Engineer: The target is UPF0235 protein CMN55_05465 from Sneathiella: MTLPVRRGAAGAFLDIRLTPGAAQNRIEEIFMDGDGRVRLKVKVTAIPEKGKANEALVKLLAKSLKCGKGRIEVAAGKLDRNKTVLVLGDPAETEIDIKKWLETV

The starting minibinder is: MYEFLENMSIREIAEFLERLGRERGLEDNDEFRIYFRGAKYFAKNGVRERSVREFKEPLIEFLEALDRAQQ

A model of the two together, with the target as the first chain:
């Protein structure tokens, strides 16, 4: 199964399915969505209001990746449960780091 | 018309993008933000020279496409 990560010009992109209002903040499994795209399921307790769910997503990812929140931005799908997250950094190194990280989640 | 960026440092590119974003109201454009945030990050933290070169080509293509869309 392909991984939900790809190299970009400013780092690497991570494709996410976000579930807000969940019981716990959790990074879950990789799955193939009905559109043929592979995504990482993520749950946050934050409600989907005024960017709170997106802020919680960035915080959770930063904690798991052990990096500053400033490296992580929701690059697409800010109002959609299907999101693309940018992790800033050297593109090749960042893609490799995220692939390794995905093996641990 | 953005080939002049090939001769700029990444710091100069970040400064150029900051001015362009303000002048053209692009601060909330998602793709612009990727390049602006990228250039600032690279300038502050350092990245390999190869990665800076590879950053410039898609940036130039984006800016050219943006100009065409506004004609």
């Amino acid at each position: 199964m392909t991984l939900p990560v790809r190299r970009g010009a400013a780092g690497a992109f991570l494709d996410i399915r976000l579930t807000p209002g969940a019981a716990q903040n959790r990074i879950e499994e990789i799955f193939m969505d009905g559109d043929g795209r592979v995504r990482l399921k993520v749950k946050v307790t934050a409600i989907p209001e005024k960017g709170k769910a997106n802020e919680a997503l960035v915080k959770l990812l930063a904690k798991s990746l052990k990096c500053g929140k400033g490296r992580i931005e929701v690059a697409a799908g800010k109002l959609d449960r299907n999101k693309t997250v940018l992790v800033l950094g050297d593109p090749a190194e960042t893609e490799i780091d995220i692939k390794k990280w995905l093996e641990t989640v | 018309m953005y080939e002049f960026l090939e001769n700029m440092s990444i710091r100069e590119i970040a400064e150029f993008l900051e001015r362009l974003g303000r002048e053209r109201g692009l601060e909330d454009n998602d793709e612009f933000r990727i390049y602006f945030r990228g250039a600032k990050y690279f300038a502050k933290n350092g990245v390999r020279e190869r990665s800076v070169r590879e950053f410039k080509e898609p940036l130039i293509e984006f800016l050219e496409a943006l100009d065409r869309a506004q004609q």

Analyst: All structures and outcomes here are computed by a model and remain unverified by measurement.

Engineer: The first candidate mutates the binder's Phe55 to Asn. For binding, is that an upgrade or a downgrade?

Analyst: A large predicted downgrade. Phe55, in the binder's fourth helix, packs against Ala9 in a target loop. With Asn, the model cannot place the binder confidently. A small polar amide probably makes a poor cover for that nonpolar spot.

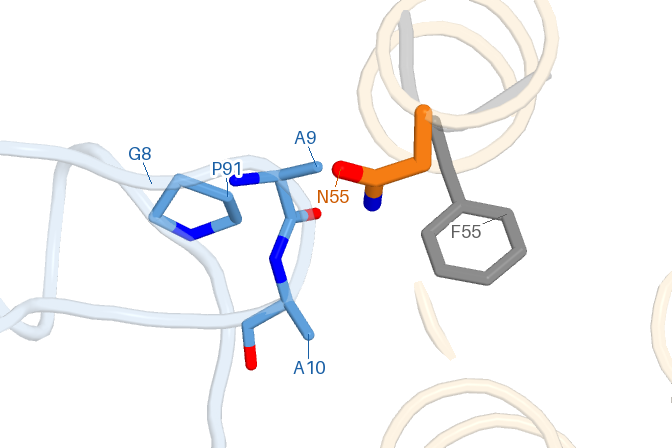
Phe55 to Asn on the parent's pose near target Ala9 and Ala10, with the old side chain gray, the new one orange and target residues blue. Throughout, dashed lines are the polar contacts of just the one model drawn; the text counts only contacts that most of the models share.

Engineer: Is binding lower or higher after Arg33 to Tyr with Val47 to Arg?

Analyst: Much lower, the model predicts. Arg33, in the third helix, forms a salt bridge with target Glu73, while the loop residue Val47 rests on target Asp90. Neither replacement holds a steady contact, and the binder sits differently. Either mutation could be responsible.

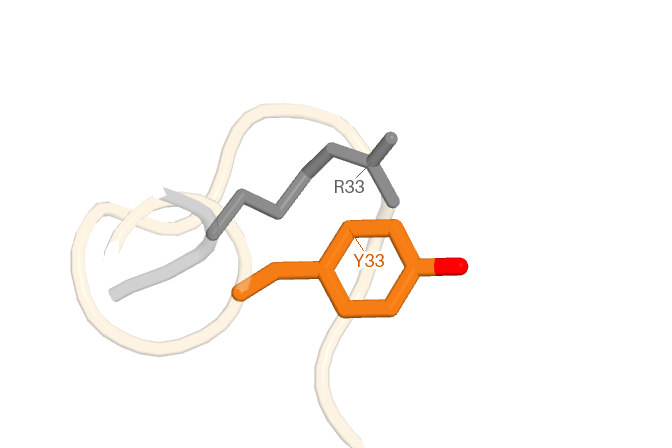
Arg33 to Tyr, with the parent laid onto the new pose and no target residue near enough to draw.

Engineer: Does Arg33 to Lys with Phe42 to Leu do anything to binding?

Analyst: Yes, it sharply weakens predicted binding, leaving no reliable pose. Lys keeps the charge but has less reach. Leu lacks the flat ring that Phe42, in the third helix, lays against target Ala10 and Gly89. Their effects can't be separated here.

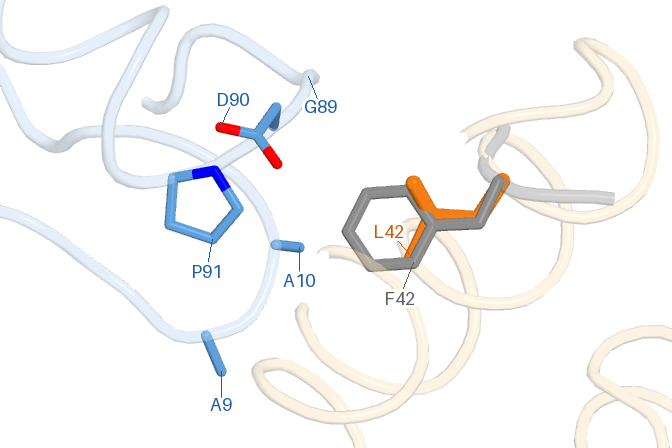
Phe42 to Leu near target Ala10, Gly89 and Asp90.

Engineer: Does binding get worse or better with Arg37 to Trp?

Analyst: Better, most likely. Arg37, in the third helix, hydrogen-bonds to the target's Gly70 backbone, pairs with Glu73 and packs on Glu73 and Leu88. Trp gives up the polar bonds, keeps the packing and adds target Ala75. The salt bridges from binder Asp30 to target Lys78 and binder Arg33 to Glu73 also disappear, so covering these strands with a broad ring seems worth more than pairing charges. This becomes the parent.

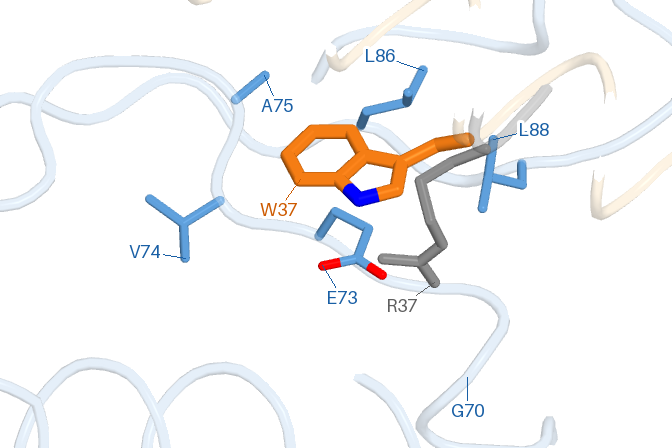
Arg37 to Trp beside target Glu73, Ala75 and Leu88.

Engineer: Is Phe42 to Lys with Phe55 to Ala worth pursuing?

Analyst: No, it is predicted to bind far worse, with no dependable placement. Both rings covering the target's Ala9, Ala10 and Gly89 are gone. A charged chain and a methyl group probably can't replace that nonpolar surface.

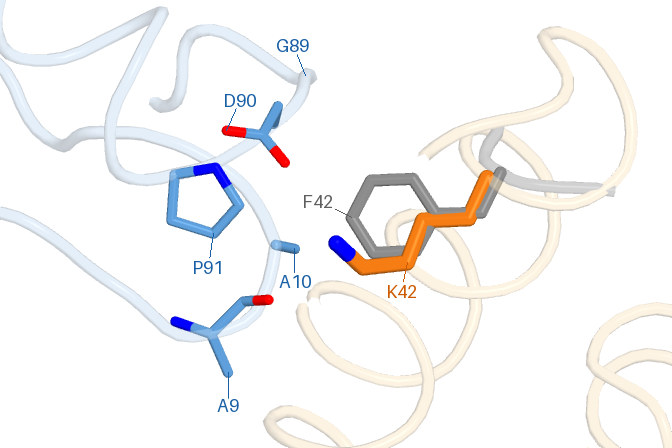
Phe42 to Lys on the parent's pose near target Ala10 and Gly89.

Engineer: Is Arg48 to Pro an upgrade or a downgrade?

Analyst: Neither; a sideways move in the predictions. In the parent, this loop arginine forms salt bridges with target Asp90 and Glu93. Pro simply packs against Asp90, which suggests those bridges are dispensable. The parent keeps Arg48.

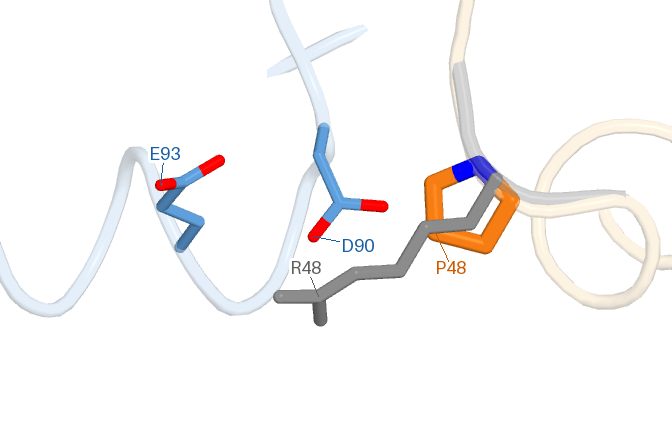
Arg48 to Pro beside target Asp90 and Glu93.

Engineer: Is binding lower or higher after Asp30 to Tyr?

Analyst: Lower, by the model. Asp30, in the third helix, only grazes target Ala75, whereas Tyr packs on both Ala75 and Ala76. The contacts don't explain the decline, but added packing is evidently no guarantee of a gain.

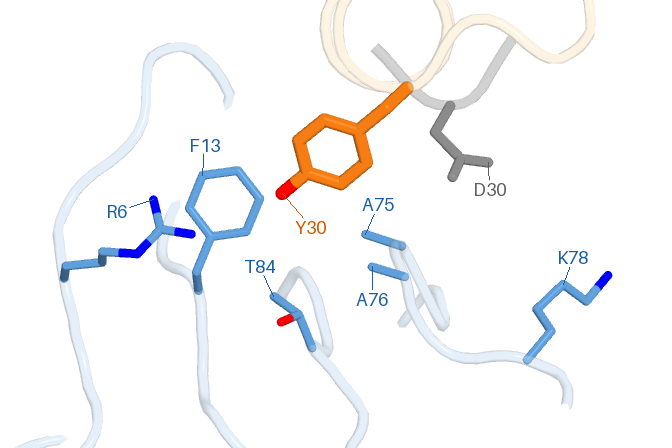
Asp30 to Tyr near target Ala75, Ala76 and Lys78.

Engineer: Does Ser51 to Asp do anything to binding?

Analyst: Yes, the computed binding weakens greatly, and the pose becomes uncertain. Ser51, in the fourth helix, hydrogen-bonds to target Asp90. Swapping its hydroxyl for a carboxylate removes a donor and likely sets two negative charges against each other.

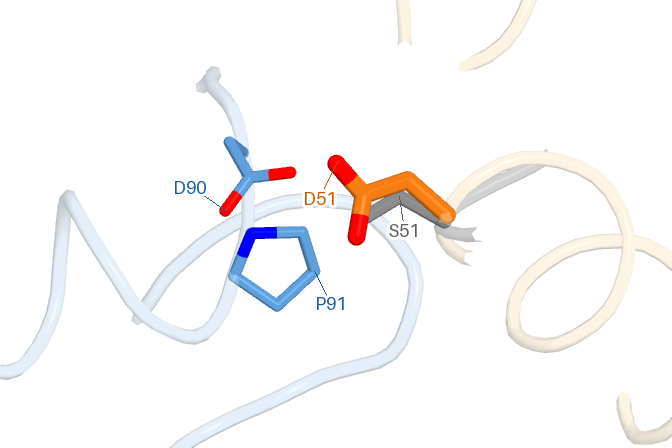
Ser51 to Asp on the parent's pose beside target Asp90 and Pro91.

Engineer: Does binding get worse or better with Arg33 to Lys plus Tyr35 to Glu?

Analyst: Much worse, most likely. Lys, like Arg, sits near the positive target Lys78. Tyr35, in the third helix, only brushes target Ala9, and Glu loses that contact. Binder Ile34 also comes off target Leu86. Losing Tyr might unsettle the helix, but neither mutation is isolated.

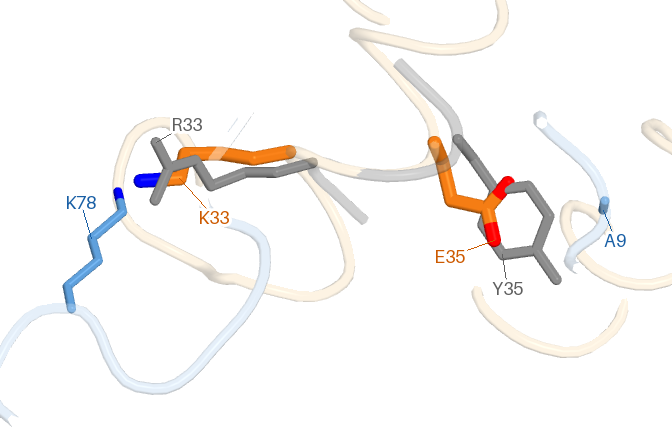
Arg33 to Lys and Tyr35 to Glu, with target Ala9 and Lys78.

Engineer: Is Asp30 to Leu with Phe42 to Leu worth pursuing?

Analyst: No, expected binding is far worse, and the model finds no convincing pose. Asp30 has little contact to lose, so I suspect the missing ring over target Ala10 and Gly89, though position 30 could contribute too.

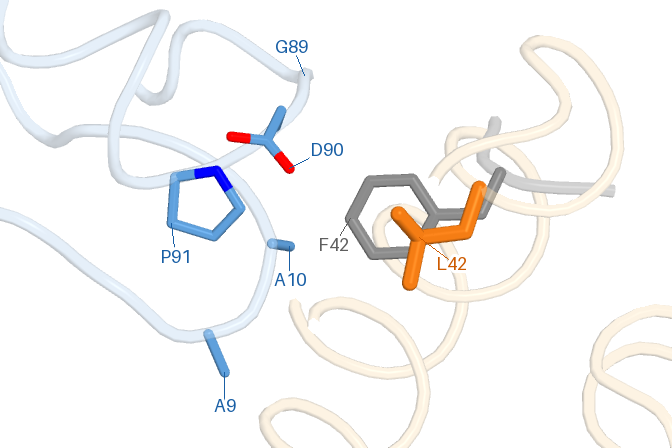
Phe42 to Leu on the parent's pose near target Ala10 and Gly89.

Engineer: Is Ile34 to Val with Val52 to Ala an upgrade or a downgrade?

Analyst: A predicted upgrade. Ile34, in the third helix, packs on the target's strand residues Phe13, Ala75 and Leu86, and the shorter Val keeps Phe13 and Leu86. Position 52 has no steady target contact either way, and binder Val47 leaves target Asp90. The contacts don't account for the gain. Val may fit more comfortably, or Ala may favor the fourth helix. Both mutations carry forward.

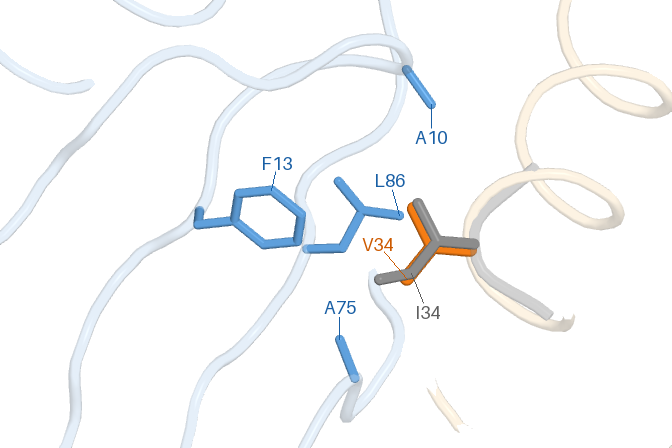
Ile34 to Val beside target Phe13, Ala75 and Leu86.

Engineer: Is binding lower or higher after Asp30 to Thr with Trp37 to Glu?

Analyst: Far lower in the model. Thr packs on target Ala75, which Asp only skims. But Trp's packing across target Glu73, Val74, Ala75 and Leu88 gives way to a negative charge near Glu73, the likelier cause. Binder Val34 also loses target Phe13, and Arg33's restored bridge to Glu73 doesn't compensate.

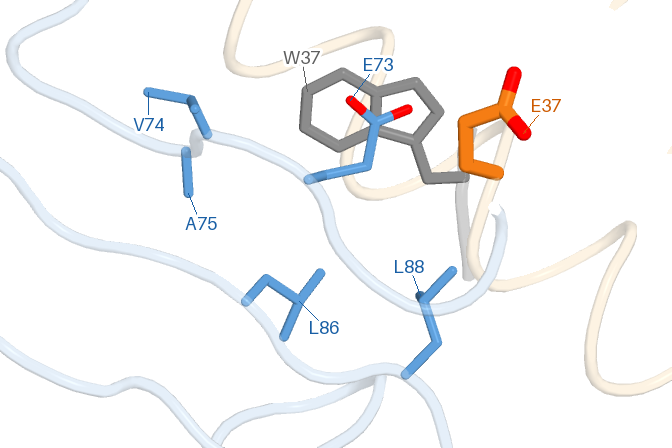
Trp37 to Glu near target Glu73, Val74, Ala75 and Leu88.

Engineer: Does Val34 to Ala with Glu54 to Ala do anything to binding?

Analyst: Yes, it is predicted to weaken it severely. Ala34 loses target Phe13 and makes only glancing contact with Ala10 and Leu86. Position 54 loses a faint contact with target Ala9. A methyl group is probably too small at 34, although the second mutation may share the blame.

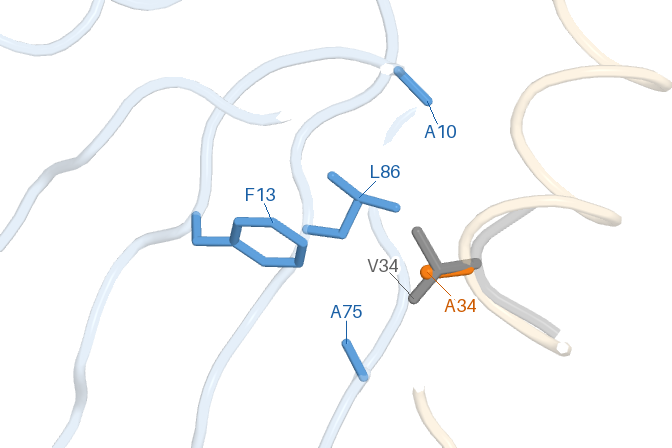
Val34 to Ala near target Ala10, Phe13 and Leu86.

Engineer: Does binding get worse or better with Trp37 to Arg?

Analyst: Worse, most likely. Arg regains its bonds to target Gly70 and Glu73, and the salt bridges from binder Asp30 and Arg33 return. It loses the packing on target Val74 and Ala75, again suggesting that the ring's coverage outweighs those polar bonds.

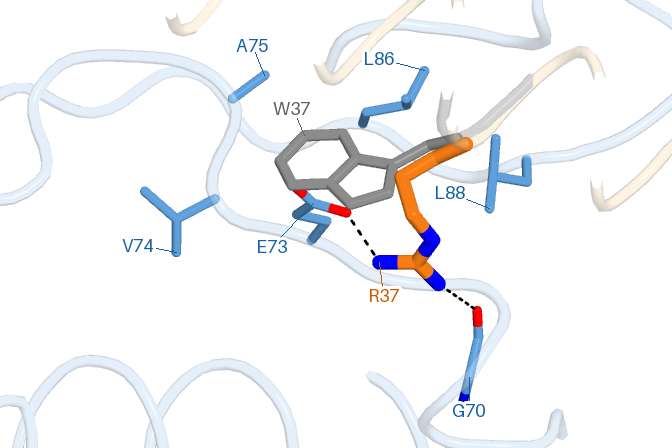
Trp37 to Arg beside target Gly70, Glu73 and Leu88.

Engineer: Is Phe42 to Ile worth pursuing?

Analyst: No, its modelled binding is far worse. Ile makes no lasting contact where Phe covers target Ala10 and Gly89, although binder Val47 returns to target Asp90. This mutation comes alone, so hydrophobicity seems insufficient here. Glycine's exposed backbone probably suits a long, flat ring better than a branched chain.

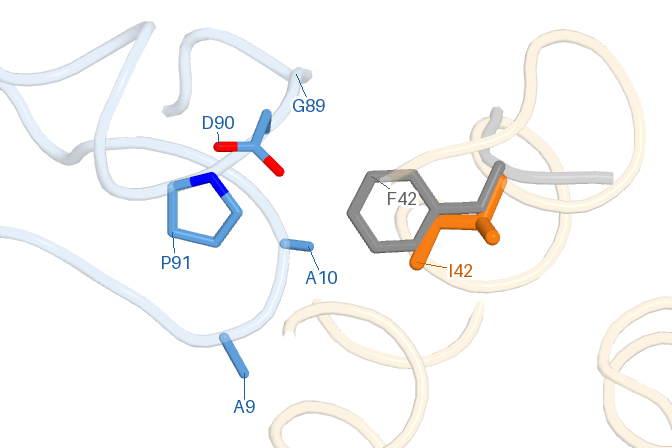
Phe42 to Ile near target Ala10, Gly89 and Asp90.

Engineer: Is Arg48 to Lys with Pro58 to Ala an upgrade or a downgrade?

Analyst: An upgrade, as predicted by the model. Lys keeps the salt bridge to target Glu93 and packs on Asp90 instead of pairing with it. Position 58 barely reaches target Ala9 before or after. Removing proline could steady the binder's backbone, but the contacts don't show which mutation helps. Both are kept.

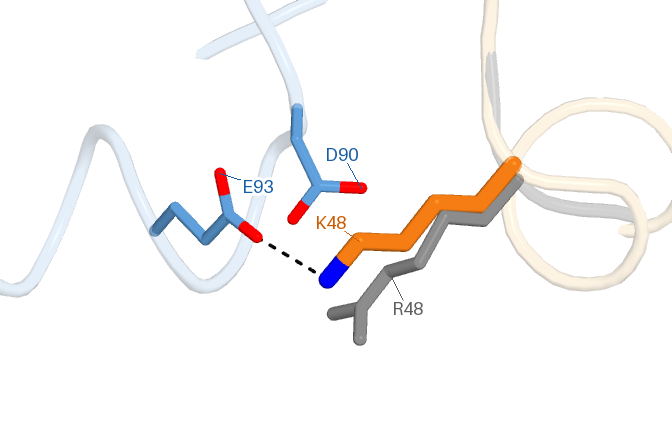
Arg48 to Lys beside target Asp90 and Glu93.

Engineer: Which design is best overall?

Analyst: That last candidate, predicted to bind far better than the start, with a confidently modelled interface. It carries Ile34 to Val, Arg37 to Trp, Arg48 to Lys, Val52 to Ala and Pro58 to Ala.

Its sequence is: MYEFLENMSIREIAEFLERLGRERGLEDNDEFRVYFWGAKYFAKNGVKERSAREFKEALIEFLEALDRAQQ

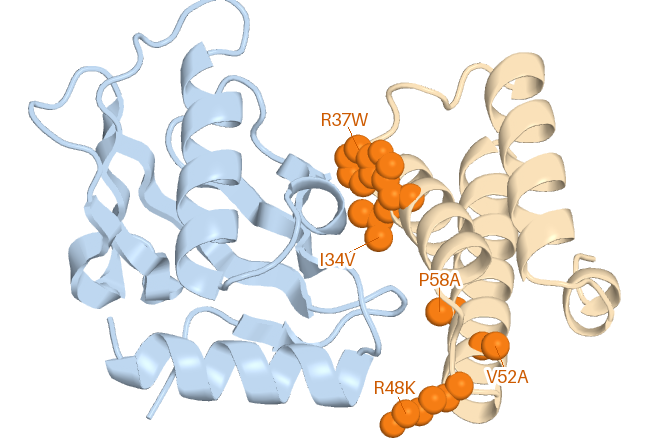
The final complex, with the target pale blue, the binder pale orange and the mutated side chains as orange spheres.

Engineer: What does this target want from a binder?

Analyst: The predictions favor close packing over its strands and loops. On the strands, that means a broad ring at binder position 37, covering target Glu73 through Ala75 and Leu88, and a medium nonpolar side chain at 34, against Phe13 and Leu86. On the loops, they favor Phe42 over target Ala10 and Gly89, Phe55 over Ala9 and Ala10, and a small hydrogen-bond donor, Ser51, at Asp90. Binder Tyr41 also packs on target Arg71, Leu88 and Gly89, but is never varied. Position 48 is more tolerant, with Lys in the best design.

The predictions argue against replacing either phenylalanine with a nonaromatic residue, putting Tyr at 30, or placing acids opposite target Asp90 and probably Glu73. Ala at 34 looks too small, and trading Trp37's packing for salt bridges is expected to weaken binding.